The binder covers a compact patch on an antibiotic biosynthesis monooxygenase from Nakamurella. The patch is built from helical segments on either side of a proline, and it presents arginines among phenylalanines, threonines and a serine.

Target sequence: MTVELICRFTDVDDEFVHRARRAVALLAAQEMCIEVRLSRSTEDPRSFALTAEFDSFTGYRRSLSPFDVRTVVIPFLSEAQQSESAVLEVLMQSRDGVLSEPEVIVDPNAVQPRAAAQAP

The starting minibinder has 65 residues, in two helices joined by a loop: SEEIKELEEIIKLLEKFIQQAIQEYKEIPEYYDVPEEEERKWLEKLINHYYNFKAELEEELKALQ

The predicted pose of the binder on its target:
Amino acid sequence: MTVELICRFTDVDDEFVHRARRAVALLAAQEMCIEVRLSRSTEDPRSFALTAEFDSFTGYRRSLSPFDVRTVVIPFLSEAQQSESAVLEVLMQSRDGVLSEPEVIVDPNAVQPRAAAQAP
Amino acid sequence: SEEIKELEEIIKLLEKFIQQAIQEYKEIPEYYDVPEEEERKWLEKLINHYYNFKAELEEELKALQ
Repeated sequence: MTVELICRFTDVDDEFVHRARRAVALLAAQEMCIEVRLSRSTEDPRSFALTAEFDSFTGYRRSLSPFDVRTVVIPFLSEAQQSESAVLEVLMQSRDGVLSEPEVIVDPNAVQPRAAAQAP
Repeated sequence: SEEIKELEEIIKLLEKFIQQAIQEYKEIPEYYDVPEEEERKWLEKLINHYYNFKAELEEELKALQ
């Protein structure tokens, strides 16, 4: 299952891209991170989007645990608009014009006890 | 003195991360996409990563004192 992190940043200051460089580099260096992209809006120069692709949900979760990632990347990502940030299961993607449909977990609770689903 | 204070704060944060990881190691959370034994091995690596970094920072702190 391929997982995508999307974060959107609005009304950022002039130092935003400078701060982002280290966070993007650290995240891109994670073994289970396939791709990281930081993009600026063509309509609003103070609006940005970060997207990151991981080989699995476990890959996403584990990539955020090393000390430098937890202390540099997570605070940077917290600058994002919380309502416009998400962790998503990739259902379809194309590379070089070739469409693929990564394997999905039909029921993410199929291997979890119901009590784990009730935890905060 | 400012360097010492910063290192002490980082070491305290790292100790917090270590305790969180040890607690997860004692009671492995159930994840639908990974076997328990694989998560255990990964947590061992994570805990070692934190301890190795803490040891490096403690050496640096000692050198400043």

All structures and binding effects described here are computed estimates that would need confirming by experiment. Each variant is made from the best design so far, called the parent, and is compared with it.

## Variant 1: F17L

F17L likely disfavors complex formation, and strongly. In the parent, F17 on the binder's first helix rests against target F67, R70 and T71. With leucine there, no reliable bound arrangement emerges. Leucine is hydrophobic too, so the position probably needs the size and flat face of the ring. F17 stays.

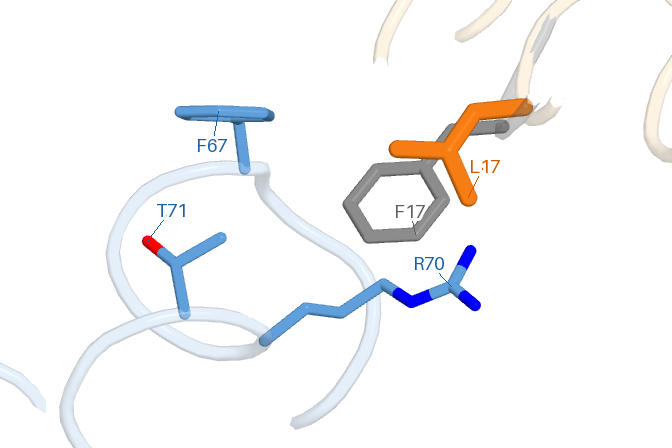
F17L is overlaid on the parent's pose, with the old side chain gray, the new one orange, and target F67, R70 and T71 blue. Dashes in these pictures mark polar contacts in a single prediction; the text goes by what most predictions agree on, which may be fewer bonds.

## Variant 2: Q20E

The binder bearing Q20E is predicted to engage the target more tightly than the parent does. On the first helix, the glutamine's hydrogen bond to target R70 becomes a salt bridge. Glutamate offers much the same shape with a complementary charge, which seems to outweigh the loss of the hydrogen bond from binder Y50 to the same arginine. This variant becomes the parent.

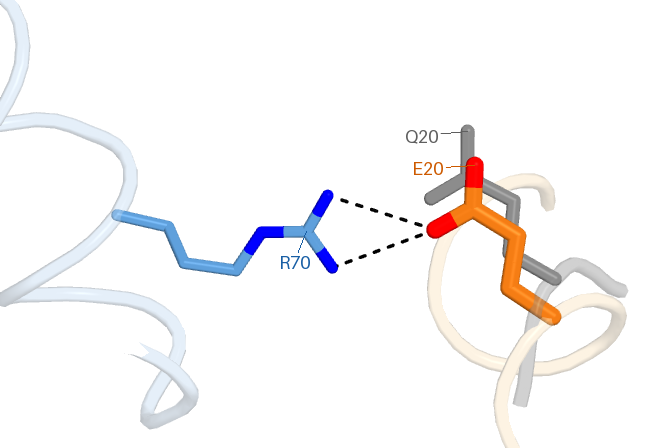
Q20E is shown with target R70.

## Variant 3: K45R and E59A

What K45R with E59A does to predicted binding is reduce it. Neither second-helix position has a steady target contact in the parent. The new R45 lies near target R62, where like charges may repel, while A59 stays out of contact. Binder Y31 also replaces Y32 against target R61. The effects of the two changes cannot be separated, and neither is kept.

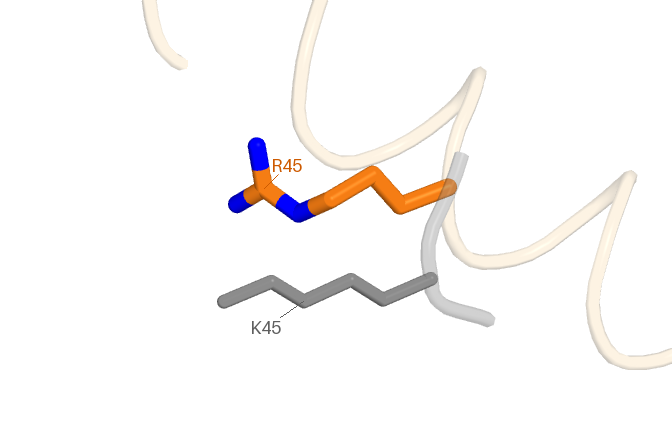
K45R is shown with no target residue near enough to draw.

## Variant 4: E30Y

E30Y is expected to weigh heavily against complex formation. E30 lies in the binder's loop and makes no lasting contact with the target, yet the variant cannot be placed on the target with confidence. The contacts do not explain this result, and the parent stands.

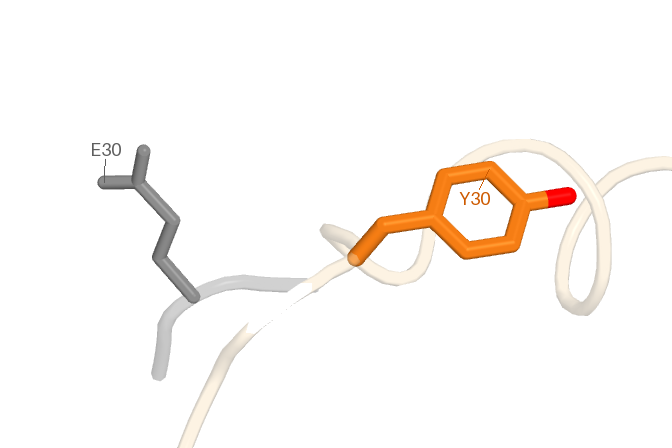
E30Y is overlaid on the parent's pose, with no target residue in drawing range.

## Variant 5: V34A and E44Q

With V34A and E44Q, the modelled binder engages the target far less tightly than the parent does. Loop residue V34 only grazes target T58 and R62, and E44 on the second helix has no steady partner on the target. The variant finds no dependable binding mode. A smaller side chain might leave the loop less well supported, but either change could be responsible, and both are dropped.

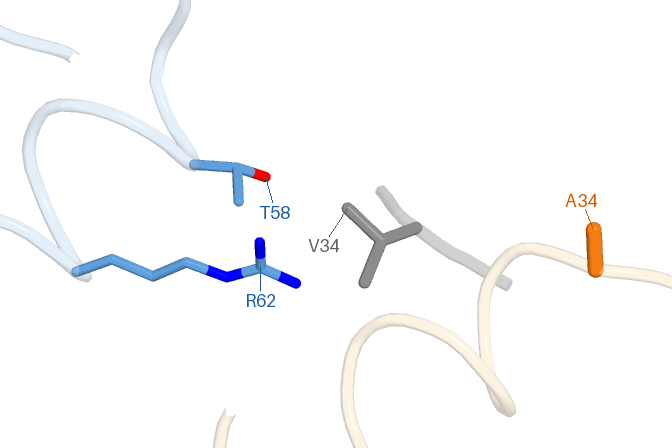
V34A is overlaid on the parent's pose beside target T58 and R62.

## Variant 6: E20Y and E38Y

The computed effect of E20Y with E38Y is a large reduction in binding. In the parent, E20 forms the salt bridge to target R70, and E38 on the second helix brushes target R62. Tyrosines put neutral bulk in place of negative charge beside both arginines, a plausible reason why no convincing complex results. The share of each change is unknown, and both glutamates stay.

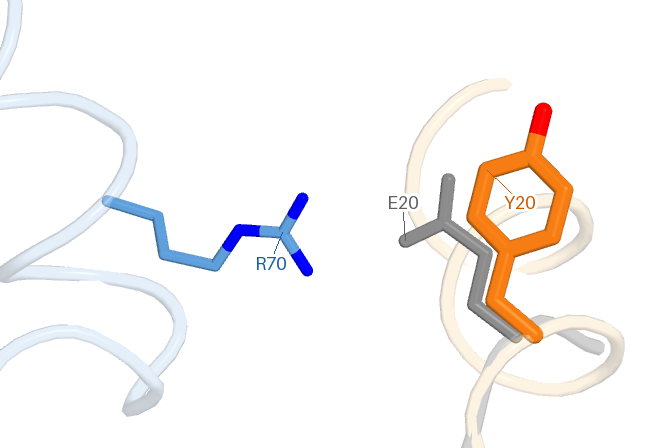
E20Y is overlaid on the parent's pose beside target R70.

## Variant 7: D33E

D33E likely disfavors complex formation by a wide margin. The binder's loop aspartate hydrogen-bonds to target T58, whereas the glutamate variant has no well-defined placement. Since the charge is conserved, the extra methylene may be hard to accommodate in this particular parent. The change is set aside.

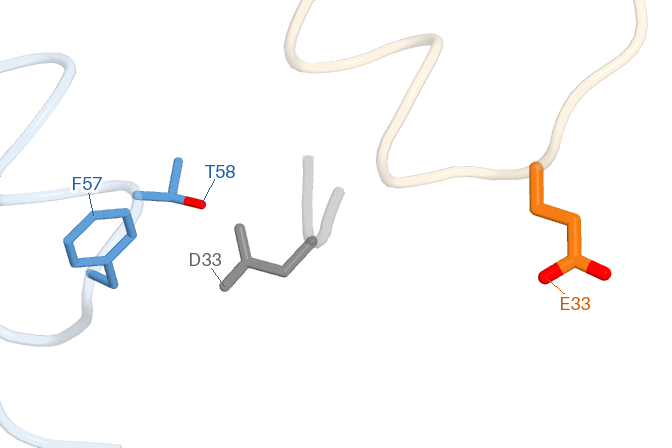
D33E is overlaid on the parent's pose beside target F57 and T58.

## Variant 8: I10F and Y32Q

The binder bearing I10F and Y32Q is predicted to hold the target far less tightly than the parent does. I10 on the first helix lies against target F67, and Y32 in the loop against target R61. The variant yields no trustworthy complex. Crowding at position 10 and loss of the ring at 32 are both possible causes, and neither change is carried forward.

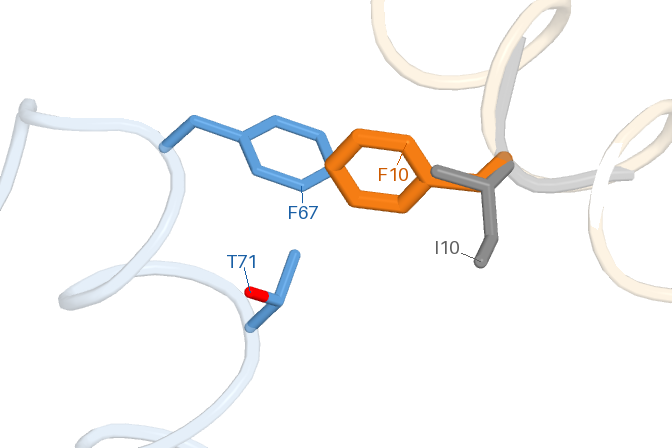
I10F is overlaid on the parent's pose beside target F67 and T71.

## Variant 9: L14A and K41A

What L14A with K41A does to modelled binding is improve it. A14 on the first helix still touches target F67, and position 41 on the second has no steady contact before or after. Elsewhere, binder E38 gains a salt bridge to target R62, binder Y50 regains its hydrogen bond to target R70, and binder Y31 takes over from Y32 against target R61. The smaller side chains may let the helices settle more favorably, though neither can be credited alone. Both pass into the new parent.

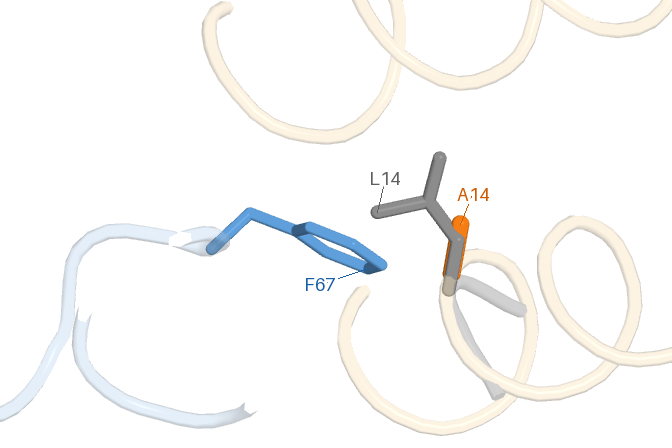
L14A is shown beside target F67, with the old binder overlaid on the new pose.

## Variant 10: E39F

E39F is expected to disfavor complex formation strongly. From the second helix, E39 forms salt bridges with target R61 and R62. An aromatic ring can stack on arginine but cannot balance its charge, which may be why the variant has no reliable bound position. The parent is retained.

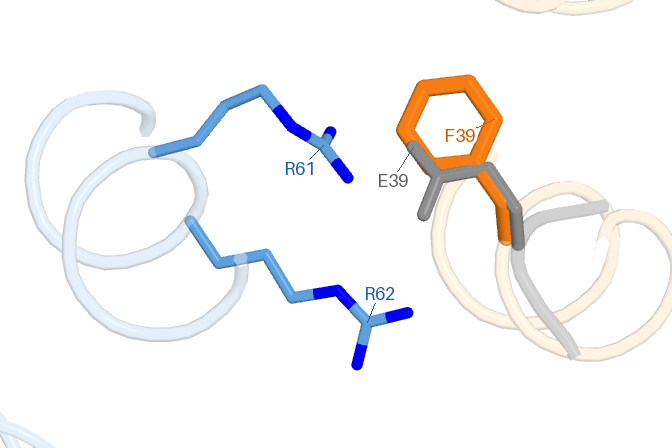
E39F is overlaid on the parent's pose beside target R61 and R62.

## Variant 11: E39L

With E39L, the modelled binder grips the target far less tightly than the parent does. The carboxylate facing target R61 and R62 is again removed, and again no credible complex forms. That a smaller hydrophobic residue also fares so poorly points to the missing charge more than to the bulk of a ring. E39 stays.

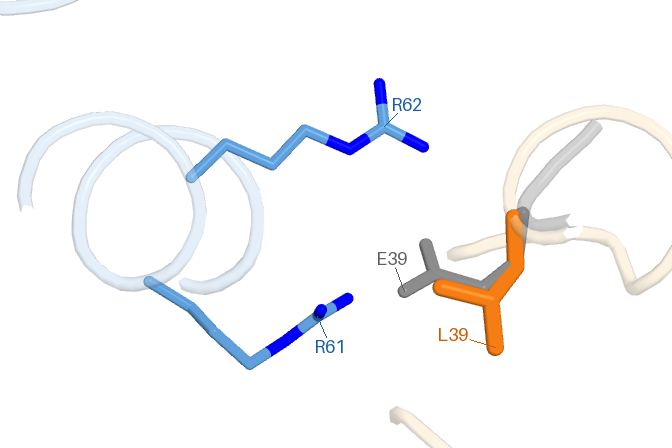
E39L is overlaid on the parent's pose beside target R61 and R62.

## Variant 12: E38I

The predicted effect of E38I is to reduce binding. The salt bridge to target R62 gives way to a glancing contact, and a new contact between binder V34 and target T58 apparently does not compensate. The loss is milder than those at position 39, suggesting that E38 has a supporting role. The change is not kept.

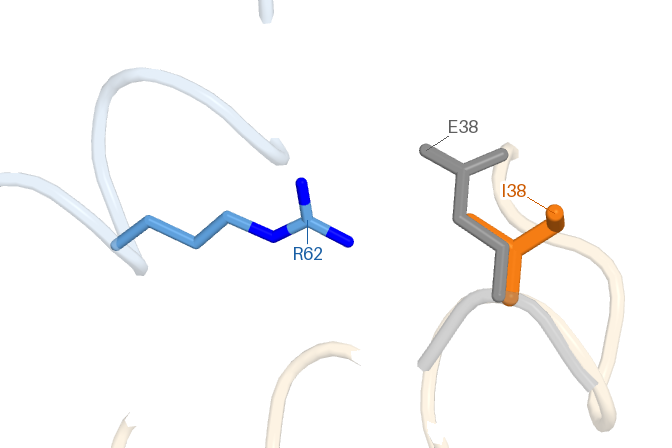
E38I is shown with target R62.

## Variant 13: Y31R and E39D

Together, Y31R and E39D likely make complex formation much less favorable. Loop residue Y31 leans on target R61 and R114. Arginine keeps the contact with R61 but brings a like charge beside it. D39 still pairs with target R61 and R62, while binder E24 gains a salt bridge to R61 and binder V34 a contact with target T58. Repulsion at 31 is a reasonable suspect, although the shorter acid at 39 may also contribute. The parent stands.

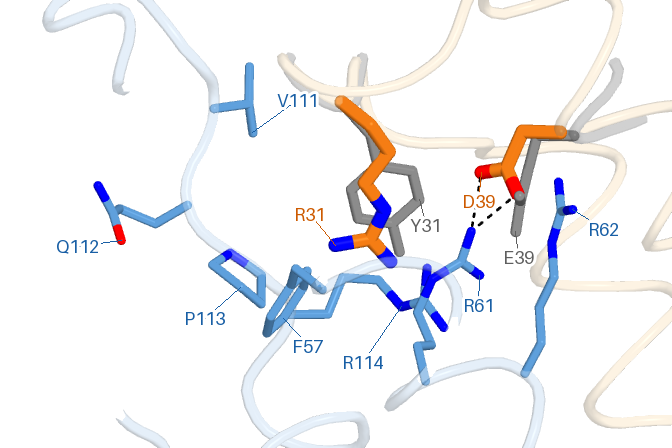
Y31R and E39D are shown among target residues including F57, R61, R62 and R114.

## Variant 14: I10L

The binder bearing I10L is computed to engage the target more tightly than the parent does. Leucine keeps the contact with target F67, and L57 on the binder's second helix now meets that ring as well. Moving the branch point without adding volume probably lets the helices fit better around it. This variant becomes the parent.

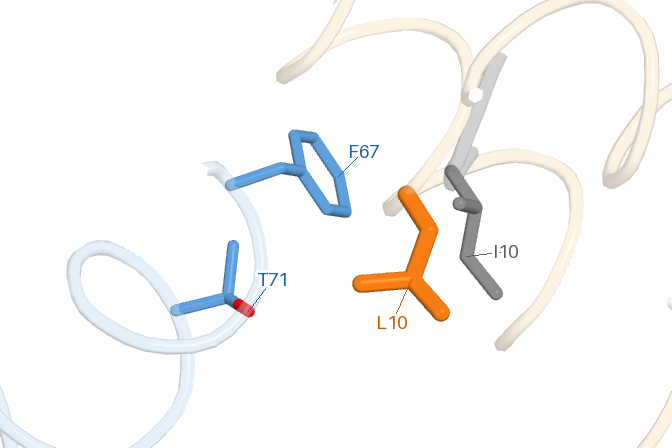
I10L is shown with target F67 and T71.

## Variant 15: V34Y

What V34Y does to predicted binding is reduce it sharply. The loop valine sits against target T58, whereas tyrosine meets target N109 and the binder shifts. Binder Y31, D33 and E38 lose their respective contacts with target R61, T58 and R62. The ring appears too large for the valine's place, and V34 is retained.

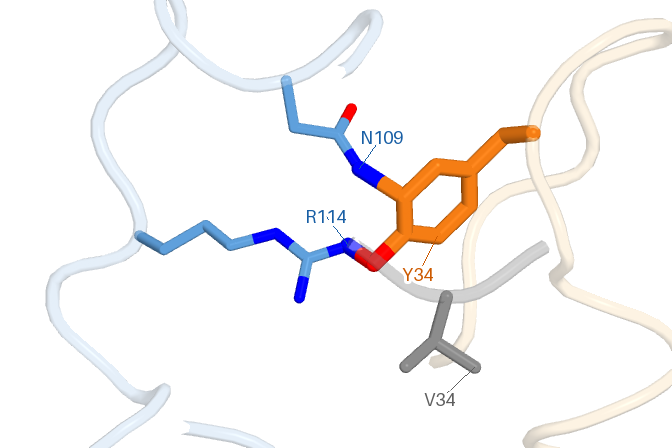
V34Y is shown beside target N109 and R114, with the old binder overlaid on the new pose.

## Variant 16: D33E and F53T

D33E with F53T likely favors complex formation. In the loop, E33 gives up the aspartate's hydrogen bond to target T58 and only skims target F57 and T58. On the second helix, T53 maintains contact with target F67 using a smaller side chain. D33E alone fares very poorly in variant 7, but the parent has since gained L14A, K41A and I10L, so the reversal cannot be assigned to F53T alone. The contacts offer no clear explanation. Both changes are kept.

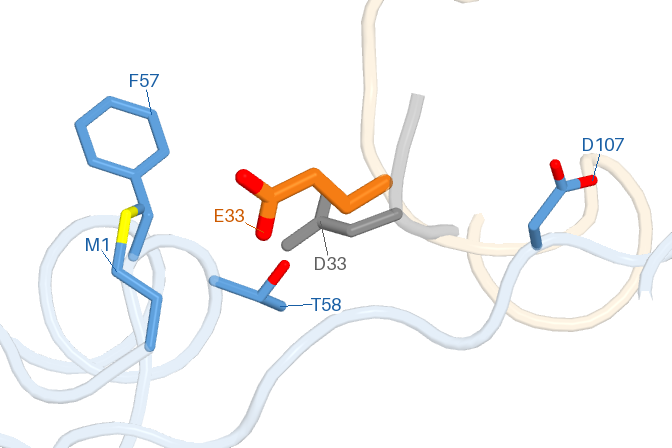
D33E is shown with target M1, F57, T58 and D107.

## What the surface asks of a binder

Variant 16 is the best design overall, with predicted binding far better than that of the starting design. It carries I10L, L14A, Q20E, D33E, K41A and F53T.

Final sequence: SEEIKELEELIKLAEKFIQEAIQEYKEIPEYYEVPEEEERAWLEKLINHYYNTKAELEEELKALQ

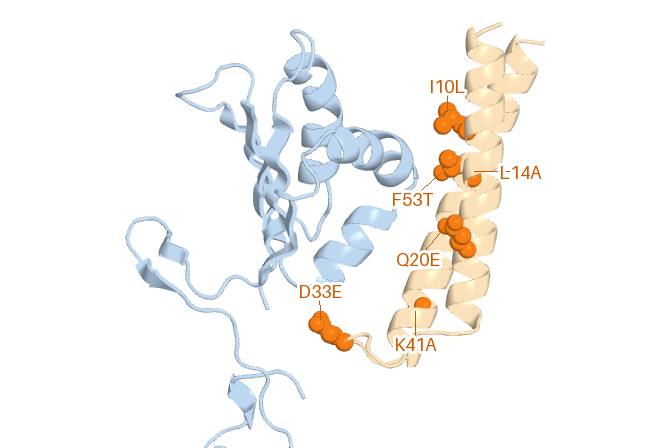
The final complex is shown with the target pale blue, the binder pale orange, and side chains that differ from the start as orange spheres.

The predictions favor a largely hydrophobic pocket around target F67, formed by binder L10, L13, A14 and F17 on one helix and H49, Y50, T53 and L57 on the other. Fit seems to matter more than bulk: position 17 prefers phenylalanine to leucine, position 10 prefers leucine to isoleucine, and small residues are accepted at 14 and 53. Binder H49 and Y50 hydrogen-bond to the target backbone at F67 and S65, respectively. Nearby, binder W42 covers target R62 and S65, and binder L46 adjoins S65.

The predictions also favor acids opposite the target's arginines: E20 for R70, E39 for R61 and R62, and probably E38 in support, although its salt bridge is not among the final contacts. Uncharged hydrophobic replacements at these positions accompany weaker computed binding, as do new arginines near target R61 or R62, though the latter occur only in paired changes.

In the binder's loop, Y32 rests on target R61 and a compact V34 on target T58. The predictions argue against tyrosine at 30 or 34, and the two outcomes with D33E suggest that even a conservative loop change has to be judged in the sequence that carries it.